# Mutations in a two-helix minibinder against a DUF2384 domain protein

The surface covered by the binder took in the end of the target's last helix, the C-terminal tail beyond it, a helix–loop–helix stretch from earlier in the chain, and part of the N-terminus. It mixed exposed hydrophobic side chains with glutamates, arginines and accessible backbone. The target was a DUF2384 domain-containing protein from an Acidobacteriota bacterium, possibly just one domain of it, and the binder was a 73-residue minibinder.

Target sequence: MAIVSEKEKSTAQRKYTIKTLLGVETTNNLKLAKAVEAGFSFDALERLGKSTGLSLERLRVAMRITPRTLTRRRKQRKLSPEESDRLVSVSRLLAQTFELFEGNKESGMRWVTSPNRALNGQSPLEVAATETGAREVENLIGRLEHGVFT

Starting binder sequence: SEEEKERRYEEVKEEFRRIYQAIVRRVEELRRRLAEAGGEEAERIRRELEELDREYLALYEGWRRYIQWYLLQ

Folding the sequences together gives this model.
């Protein structure tokens, strides 16, 4: 019986990933970086909204895209590389959130949209568009999940 | 208050941590005994290790439930 083996098995069976939320083929970072550079289809943003229950307006705000730019991207059916990178960051947060809440979308959404003292009063969603902000949220989750079993 | 919530969190965390450490100590003891055991003694030890593994899983799931609740306060 290996307690460490149980943790690795749980991680290997994650249900919510960037791949599942965006409908992309890979979670390999190099292939993902190539897809970001090419720019995701606007359909990926729409799928994220459907997968998470977040409106396009909330996603636009989280990704720091102006209403005018969103309108343009919808017509173009393509996101820029920079917008695609932010989409990945936001998607990673939402995947981590849904794993934490075991797929309970209502609880996950409440947490990810609520002000958080550890984030200086910002919500996890507000900070997720940057690599630094997404890392801070990942660290927060890690401290909470692993503080007991180390 | 936020300070009281953090203090309470640390108290609950420490309680879970004590339970986890007790499981770890018992597992370590049983593994040492298993290295010297055979036959029915070894089988009894393996069954107790399986029970401890279930206790660990229950503790882990309980901690996950606490974290989920705590994050929404």
């Amino acid at each position: 019986m290996a307690i460490v083996s149980e943790k690795e098995k749980s991680t290997a069976q994650r249900k919510y990933t960037i791949k599942t939320l965006l409908g992309v083929e890979t979670t390999n970072n190099l292939k993902l970086a190539k897809a970001v550079e090419a720019g995701f289809s606007f359909d990926a943003l729409e799928r994220l909204g459907k997968s998470t229950g977040l409106s396009l307006e909330r996603l636009r705000v989280a990704m720091r895209i102006t209403p005018r730019t969103l309108t343009r991207r919808r017509k173009q059916r393509k996101l820029s590389p920079e917008e695609s990178d932010r989409l990945v960051s936001v998607s990673r947060l939402l995947a981590q959130t849904f794993e934490l809440f075991e797929g309970n979308k209502e609880s996950g959404m409440r947490w990810v949209t609520s002000p958080n003292r550890a984030l200086n009063g910002q919500s996890p969603l507000e900070v997720a568009a940057t690599e630094t902000g997404a890392r801070e949220v990942e660290n927060l989750i890690g401290r909470l999940e692993h503080g007991v079993f180390t | 208050s936020e300070e009281e919530k953090e203090r309470r969190y640390e108290e609950v965390k420490e309680e879970f941590r004590r339970i986890y450490q007790a499981i770890v100590r018992r597992v370590e003891e049983l593994r040492r005994r298993l290295a010297e055991a055979g036959g029915e003694e070894a089988e009894r030890i393996r069954r107790e290790l399986e029970e401890l593994d279930r206790e660990y899983l229950a503790l882990y799931e309980g901690w996950r439930r606490y974290i989920q609740w705590y994050l929404l306060q």

Nothing was tested at the bench: all structures and effects on binding are model predictions.

At the start, the binder's first helix ran along the target's tail, while its second helix reached from the target's Phe149 past Leu144 to Leu100, Phe101 and Trp111. A script chose the mutations, and each candidate was made from and compared with the incumbent, the best design up to that point. Mutations always refer to binder residues.

## Arg65→Lys + Ile67→Trp

Arg65→Lys + Ile67→Trp was inferior to the starting design by the score, and the candidate could not be placed on the target with confidence. Both positions lay in the second helix, where Arg65 had formed a salt bridge with the target's Glu102 and Ile67 had rested against its Leu144. Lysine kept the charge, so the much bulkier tryptophan was the likelier cause, though the two were not separated. The starting design remained the incumbent.

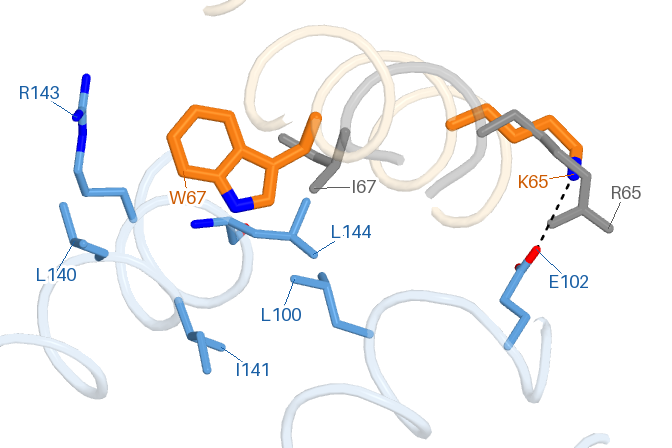
Ile67→Trp and Arg65→Lys near the target's Leu100, Glu102 and Leu144, with old side chains in gray, new ones in orange and target residues in blue. Throughout, dashed lines are the polar contacts of just the one model drawn; some don't hold up in repeat predictions, and the text doesn't count them.

## Arg17→Lys

Arg17→Lys, in the first helix, was predicted to be tolerated, with no real gain or loss. The arginine had hydrogen-bonded to the backbone of the target's Gly147, whereas lysine only grazed Gly147 and Val148. Elsewhere, binder Val27 picked up contact with the target's Ile3. The hydrogen bond appeared dispensable, but the mutation was not kept.

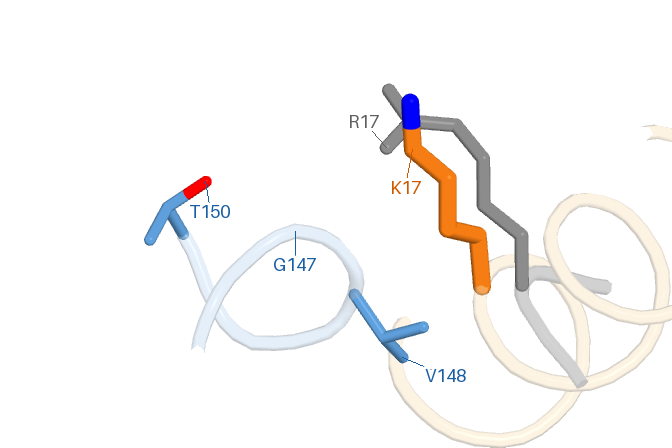
Arg17→Lys beside the target's Gly147, Val148 and Thr150.

## Glu55→Leu + Arg64→Lys

The prediction put Glu55→Leu + Arg64→Lys level with the incumbent, which stayed in place. Position 55, in the second helix, had no consistent target contact with either side chain. Arg64 had hydrogen-bonded to the backbone of the target's Glu99 and Leu100 and formed salt bridges with Glu102 and Glu145, while lysine merely lay against Glu102. The contacts did not explain why this loss cost so little, although the positive charge was preserved near the acidic residues.

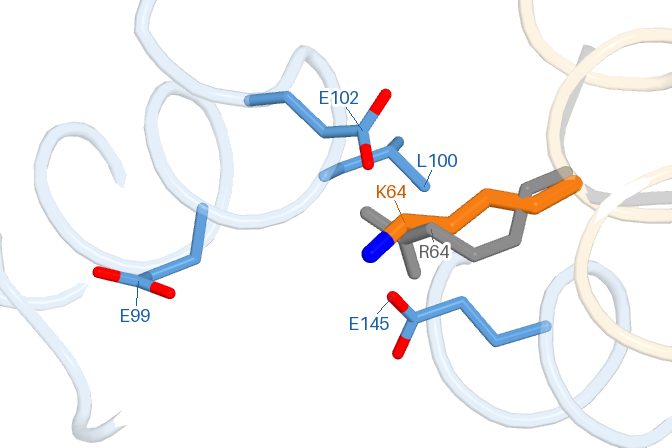
Arg64→Lys with the target's Glu99, Leu100, Glu102 and Glu145.

## Glu2→Arg + Gln68→Glu

Glu2→Arg + Gln68→Glu was expected to reduce affinity sharply, gave no reliable bound structure and was dropped. Glu2, at the start of the first helix, had touched the target's Arg117. Gln68, in the second, had hydrogen-bonded to the backbone of the target's Leu100 and leaned on Phe101. Either mutation could have introduced repulsion, between arginines at one site or with the target's Glu102 at the other. Glutamate also lacks the amide that lets glutamine donate to a backbone carbonyl.

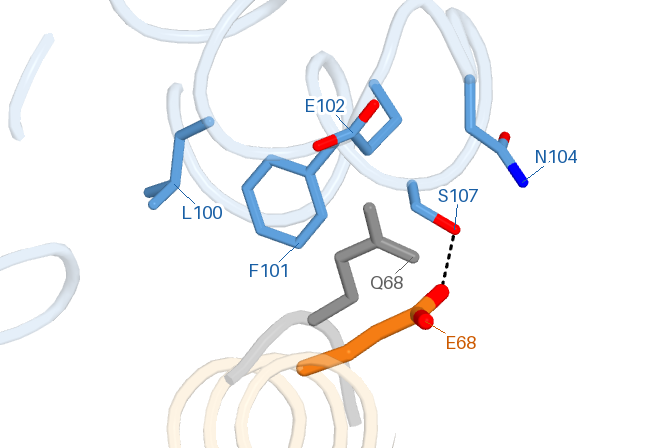
Gln68→Glu near the target's Leu100, Phe101, Glu102 and Ser107.

## Tyr60→Arg

Tyr60→Arg came out ahead in the prediction and became the incumbent. Both side chains lay against the target's Phe149 from the second helix, and binder Arg64 lost its hydrogen bond to the target's Leu100, so the contacts alone did not account for the gain. Arginine can cover an aromatic ring with its long chain and flat charged tip, and that charge may have suited the neighbourhood of the target's Glu145.

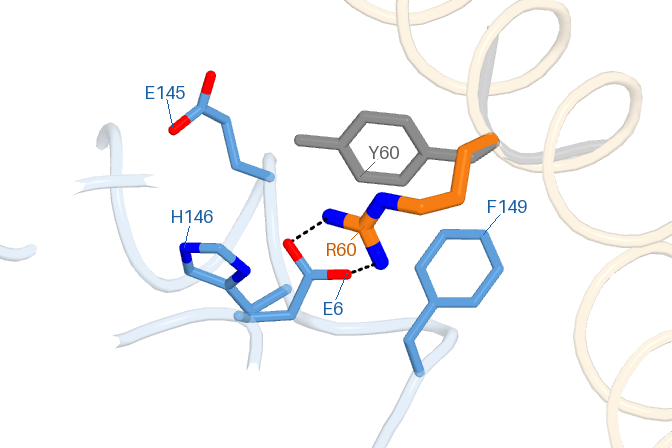
Tyr60→Arg with the target's Glu6, Glu145, His146 and Phe149.

## Arg60→Met + Ile67→Phe

Arg60→Met + Ile67→Phe was predicted to be severely damaging, leaving the binding mode uncertain and the incumbent unchanged. Methionine removed the charge from the residue covering the target's Phe149, and phenylalanine put a rigid ring where isoleucine had met Leu144. As with tryptophan, the result suggested little room for an aromatic at position 67, but again a second mutation could have contributed.

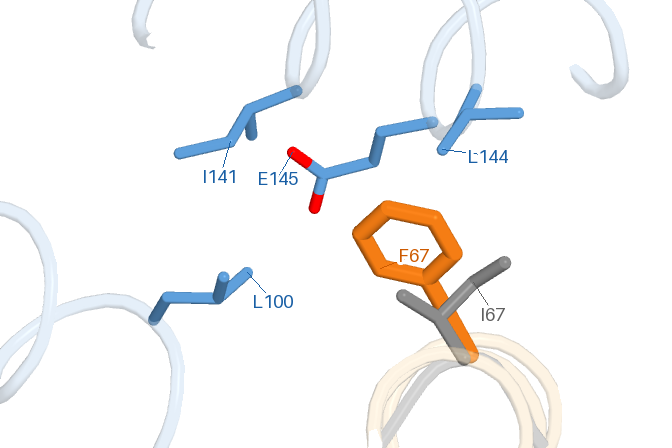
Ile67→Phe near the target's Leu100, Ile141, Leu144 and Glu145.

## Ile67→Leu + Leu72→Val

Ile67→Leu + Leu72→Val was superior by the score, and both mutations were carried forward. Leu67 kept the contact with the target's Leu144 and extended to Glu145. Near the end of the second helix, the smaller Val72 met the same target residues as leucine had: Phe101, Ser107, Arg110 and Trp111.

Farther away, binder Tyr20 gained a hydrogen bond to the backbone of the target's Phe149, and Arg60 gained one to His146. Binder Lys13 shifted from Gly147 to Val148, while Glu2 lost Arg117 and Arg65 lost its salt bridge with Glu102. The pair may have let the helices settle more closely around the tail, though neither could be credited alone.

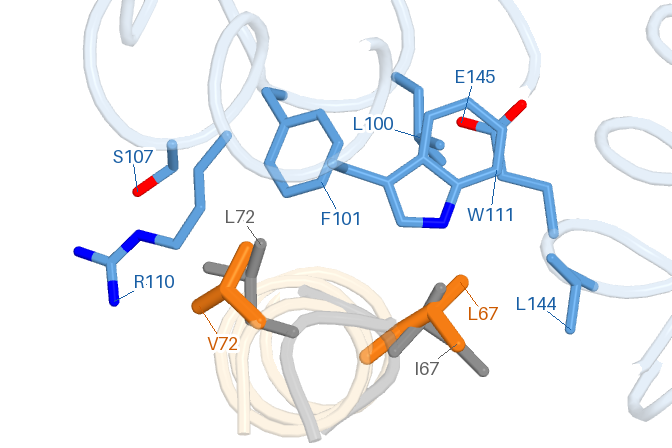
Leu72→Val and Ile67→Leu with the target's Phe101, Ser107, Arg110, Trp111, Leu144 and Glu145.

## Arg17→Tyr + Leu67→Val

Arg17→Tyr + Leu67→Val fell far behind in the prediction and was discarded, with no dependable model of the complex. Arg17 had by then only brushed the target's tail, whereas Leu67 had sat against Leu144 and Glu145. Valine may have been too short to fill that space, although a tyrosine ring beside the tail could also have interfered.

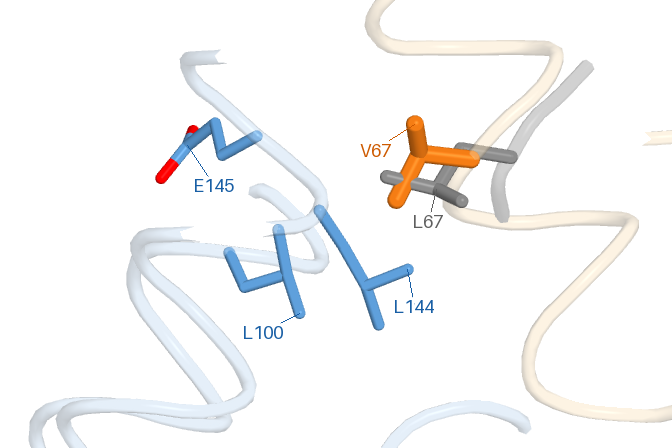
Leu67→Val beside the target's Leu100, Leu144 and Glu145.

## Gln68→Leu

Gln68→Leu was expected to reduce affinity and was not kept. In the incumbent, the glutamine hydrogen-bonded to both the target's Leu100 backbone and Glu102, and touched Phe101. Leucine contacted the same residues but could form neither bond. Binder Arg60 and Trp63 also lost their hydrogen bonds to the target's His146 and Leu144 backbone, although Arg65 regained its salt bridge with Glu102. Hydrophobic contact alone seemed a poor substitute for the amide.

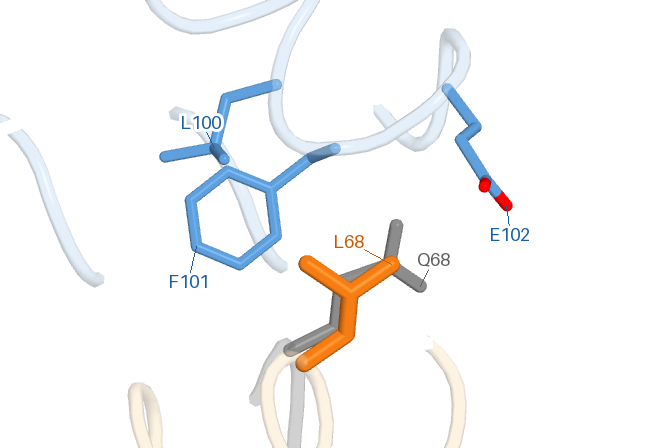
Gln68→Leu with the target's Leu100, Phe101 and Glu102.

## Val24→Phe + Gln68→His

By the score, Val24→Phe + Gln68→His was inferior, so the incumbent stood. In the first helix, Val24 had skimmed the target's Met1, and phenylalanine added only a faint contact with Ile3. His68 preserved the hydrogen bond to the target's Leu100 backbone but touched Glu102 without bonding to it. Binder Leu67 lost Glu145, while Asp53 gained a hydrogen bond to the target's Val4 backbone and Arg65 paired with Glu102. Histidine may have reproduced only part of glutamine's role, though Phe24 could not be excluded as a cause.

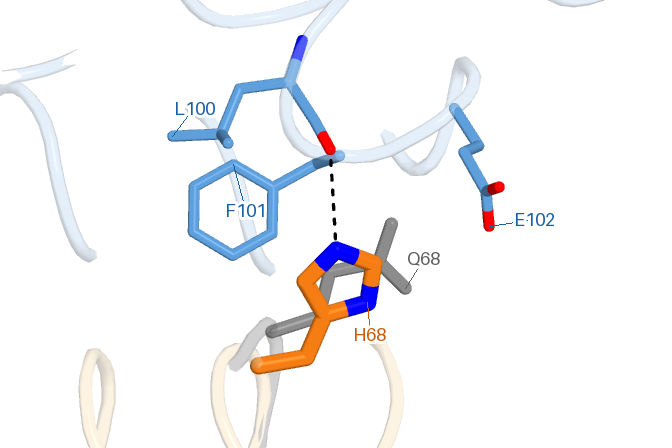
Gln68→His with the target's Leu100, Phe101 and Glu102.

## Leu57→Ile + Arg64→Pro

The model predicted heavy damage from Leu57→Ile + Arg64→Pro and found no convincing placement, so the pair was dropped. Leu57 had made no lasting target contact, while Arg64 had formed salt bridges with the target's Glu102 and Glu145. Proline removed that charge and, lacking a backbone NH, probably disrupted the second helix in the middle of the interface.

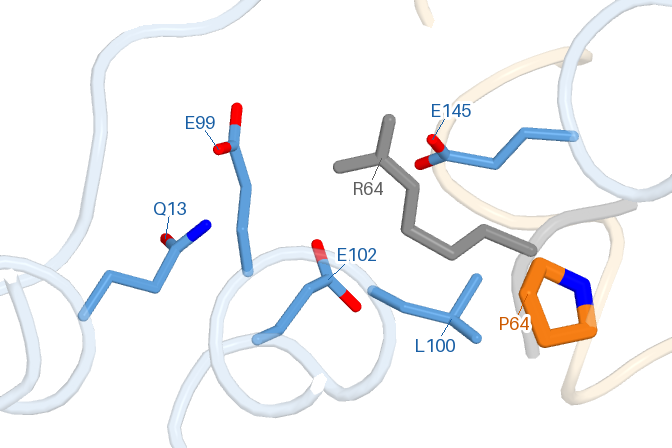
Arg64→Pro laid onto the earlier design's pose, near the target's Glu99, Leu100, Glu102 and Glu145.

## Glu28→Met + Glu61→Pro

Glu28→Met + Glu61→Pro came out well behind in the prediction, lacked a trustworthy bound structure and was set aside. Glu28, in the first helix, had not engaged the target consistently. Glu61 had paired with the target's Lys7 while sitting close to the like-charged Glu102. Distortion of the second helix by proline was the most plausible explanation.

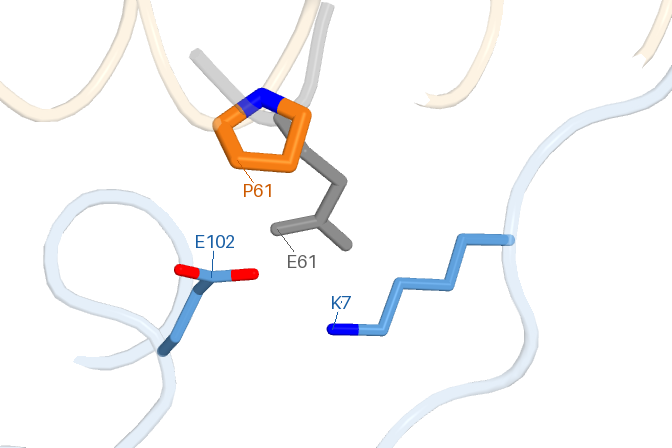
Glu61→Pro laid onto the earlier design's pose, with the target's Lys7 and Glu102.

## Arg64→Gln

Arg64→Gln was predicted to be damaging and did not replace the incumbent. Glutamine still touched the target's Glu102, but the salt bridges with Glu102 and Glu145 disappeared. So did the hydrogen bonds from binder Tyr20 and Arg60 to the target's Phe149 and His146, and binder Lys13 slipped from Val148 back to Gly147. Since glutamine suits helices and lysine had been tolerated earlier, the missing positive charge was the likely reason.

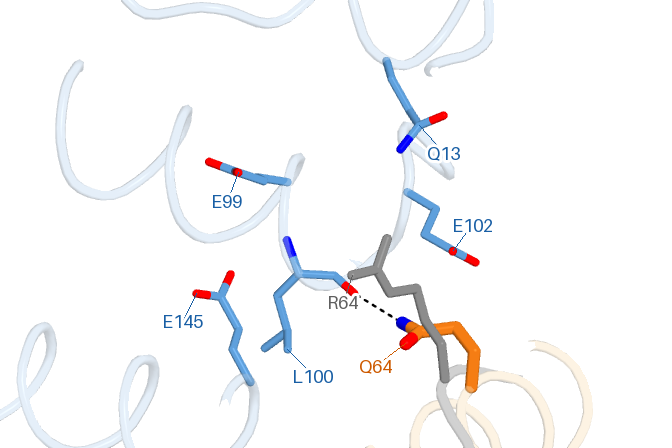
Arg64→Gln with the target's Glu99, Leu100, Glu102 and Glu145.

## Tyr9→Phe + Arg64→Lys

Tyr9→Phe + Arg64→Lys was expected to enhance affinity, and this candidate became the incumbent. In the first helix, Tyr9 had come to touch the target's Leu144 only lightly, and phenylalanine, without the hydroxyl, packed against it more fully. Lys64 kept the salt bridge with the target's Glu145 and gave up the one with Glu102. It still lay along Glu102, as well as Leu100, and hydrogen-bonded to the Glu99 backbone. Binder Arg17 also gained contact with the target's Val148. Lys64 had been neutral with a different partner in an earlier background, so the gain could not be assigned to either mutation alone.

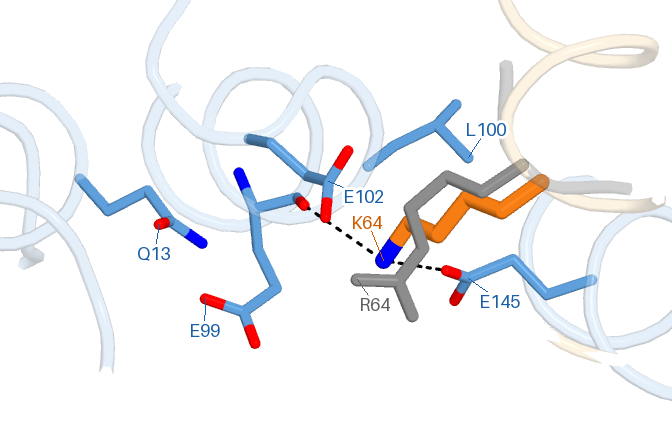
Arg64→Lys near the target's Gln13, Glu99, Leu100, Glu102 and Glu145.

## Leu67→Thr

Leu67→Thr was markedly inferior by the score and was not retained. Leucine had pressed against the target's Leu144 and Glu145, whereas the shorter, polar threonine hardly reached Leu144. The binder also lost the salt bridge from its Glu6 to the target's Arg117 and the hydrogen bonds from Tyr20 and Arg60 to Phe149 and His146, while Lys13 gained contact with Gly147. As a lone mutation, this was the clearest sign that hydrophobic filling at position 67 supported the wider interface.

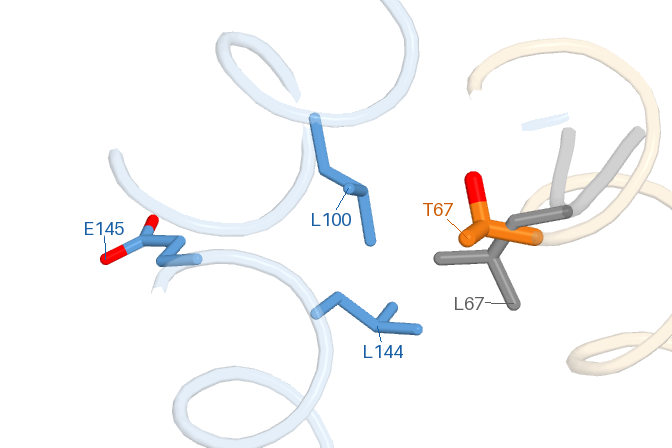
Leu67→Thr beside the target's Leu100, Leu144 and Glu145.

## Lys13→Gln + Glu61→Lys

Lys13→Gln + Glu61→Lys was predicted to be advantageous, and both mutations were kept. Gln13 lay against the target's Val148, as lysine had. Lys61 made no persistent target contact, giving up the salt bridge with the target's Lys7 but also ending the like-charge approach to Glu102. Binder Val27 gained contact with the target's Ile3, and Arg31 lost Met1. Relief of repulsion was a plausible source of the gain, though the mutations were not tried separately.

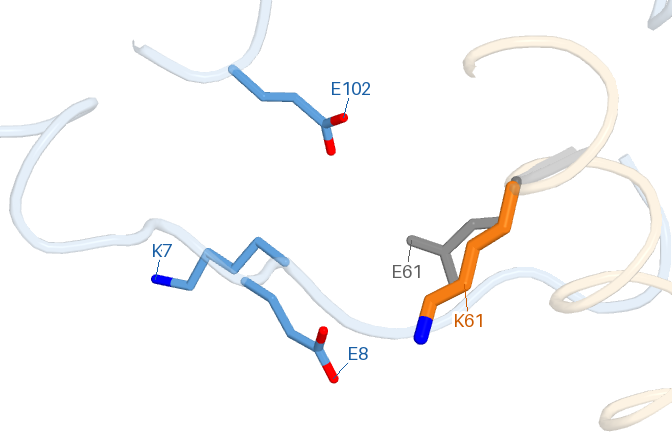
Glu61→Lys with the target's Lys7, Glu8 and Glu102.

## The final design

The best design overall carried Tyr9→Phe + Lys13→Gln + Tyr60→Arg + Glu61→Lys + Arg64→Lys + Ile67→Leu + Leu72→Val. It came out far ahead of the starting design in the prediction, and its interface was modelled with confidence.

Final binder sequence: SEEEKERRFEEVQEEFRRIYQAIVRRVEELRRRLAEAGGEEAERIRRELEELDREYLALRKGWKRYLQWYLVQ

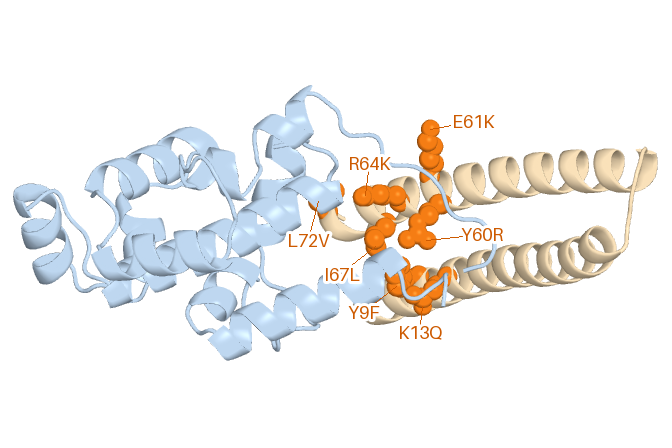
The whole final complex, with the target in pale blue, the binder in pale orange and side chains that differ from the start as orange spheres.

## What the target wants from a binder

The predictions favored a medium-sized aliphatic side chain at binder position 67, against the target's Leu144. Leucine served in the best design and isoleucine was workable. Threonine alone was very costly, and every candidate with valine or an aromatic there fell behind, though each carried another mutation.

Around the target's Glu99–Glu102 segment and Glu145, they favored a positive charge at binder position 64 and glutamine at 68, whose amide bonded to both backbone and Glu102. Dropping the acid at position 61 may also have helped. Arginine was preferred to tyrosine at position 60, beside the target's Phe149 and His146.

The remaining contacts were largely hydrophobic. Binder Tyr20, Tyr56, Leu59 and Trp63 surrounded the target's Phe149, Phe9 met Leu144, and Leu71 and Val72 covered Phe101. Of these, only positions 9 and 72 were varied, so the others rested on modelled contacts alone. Binder Arg17's early hydrogen bond and Arg65's salt bridge appeared expendable.

The predictions argued against proline within the second helix, loss of the charge at position 64, replacement of Gln68 and, less certainly, acidic side chains facing the target's Glu102.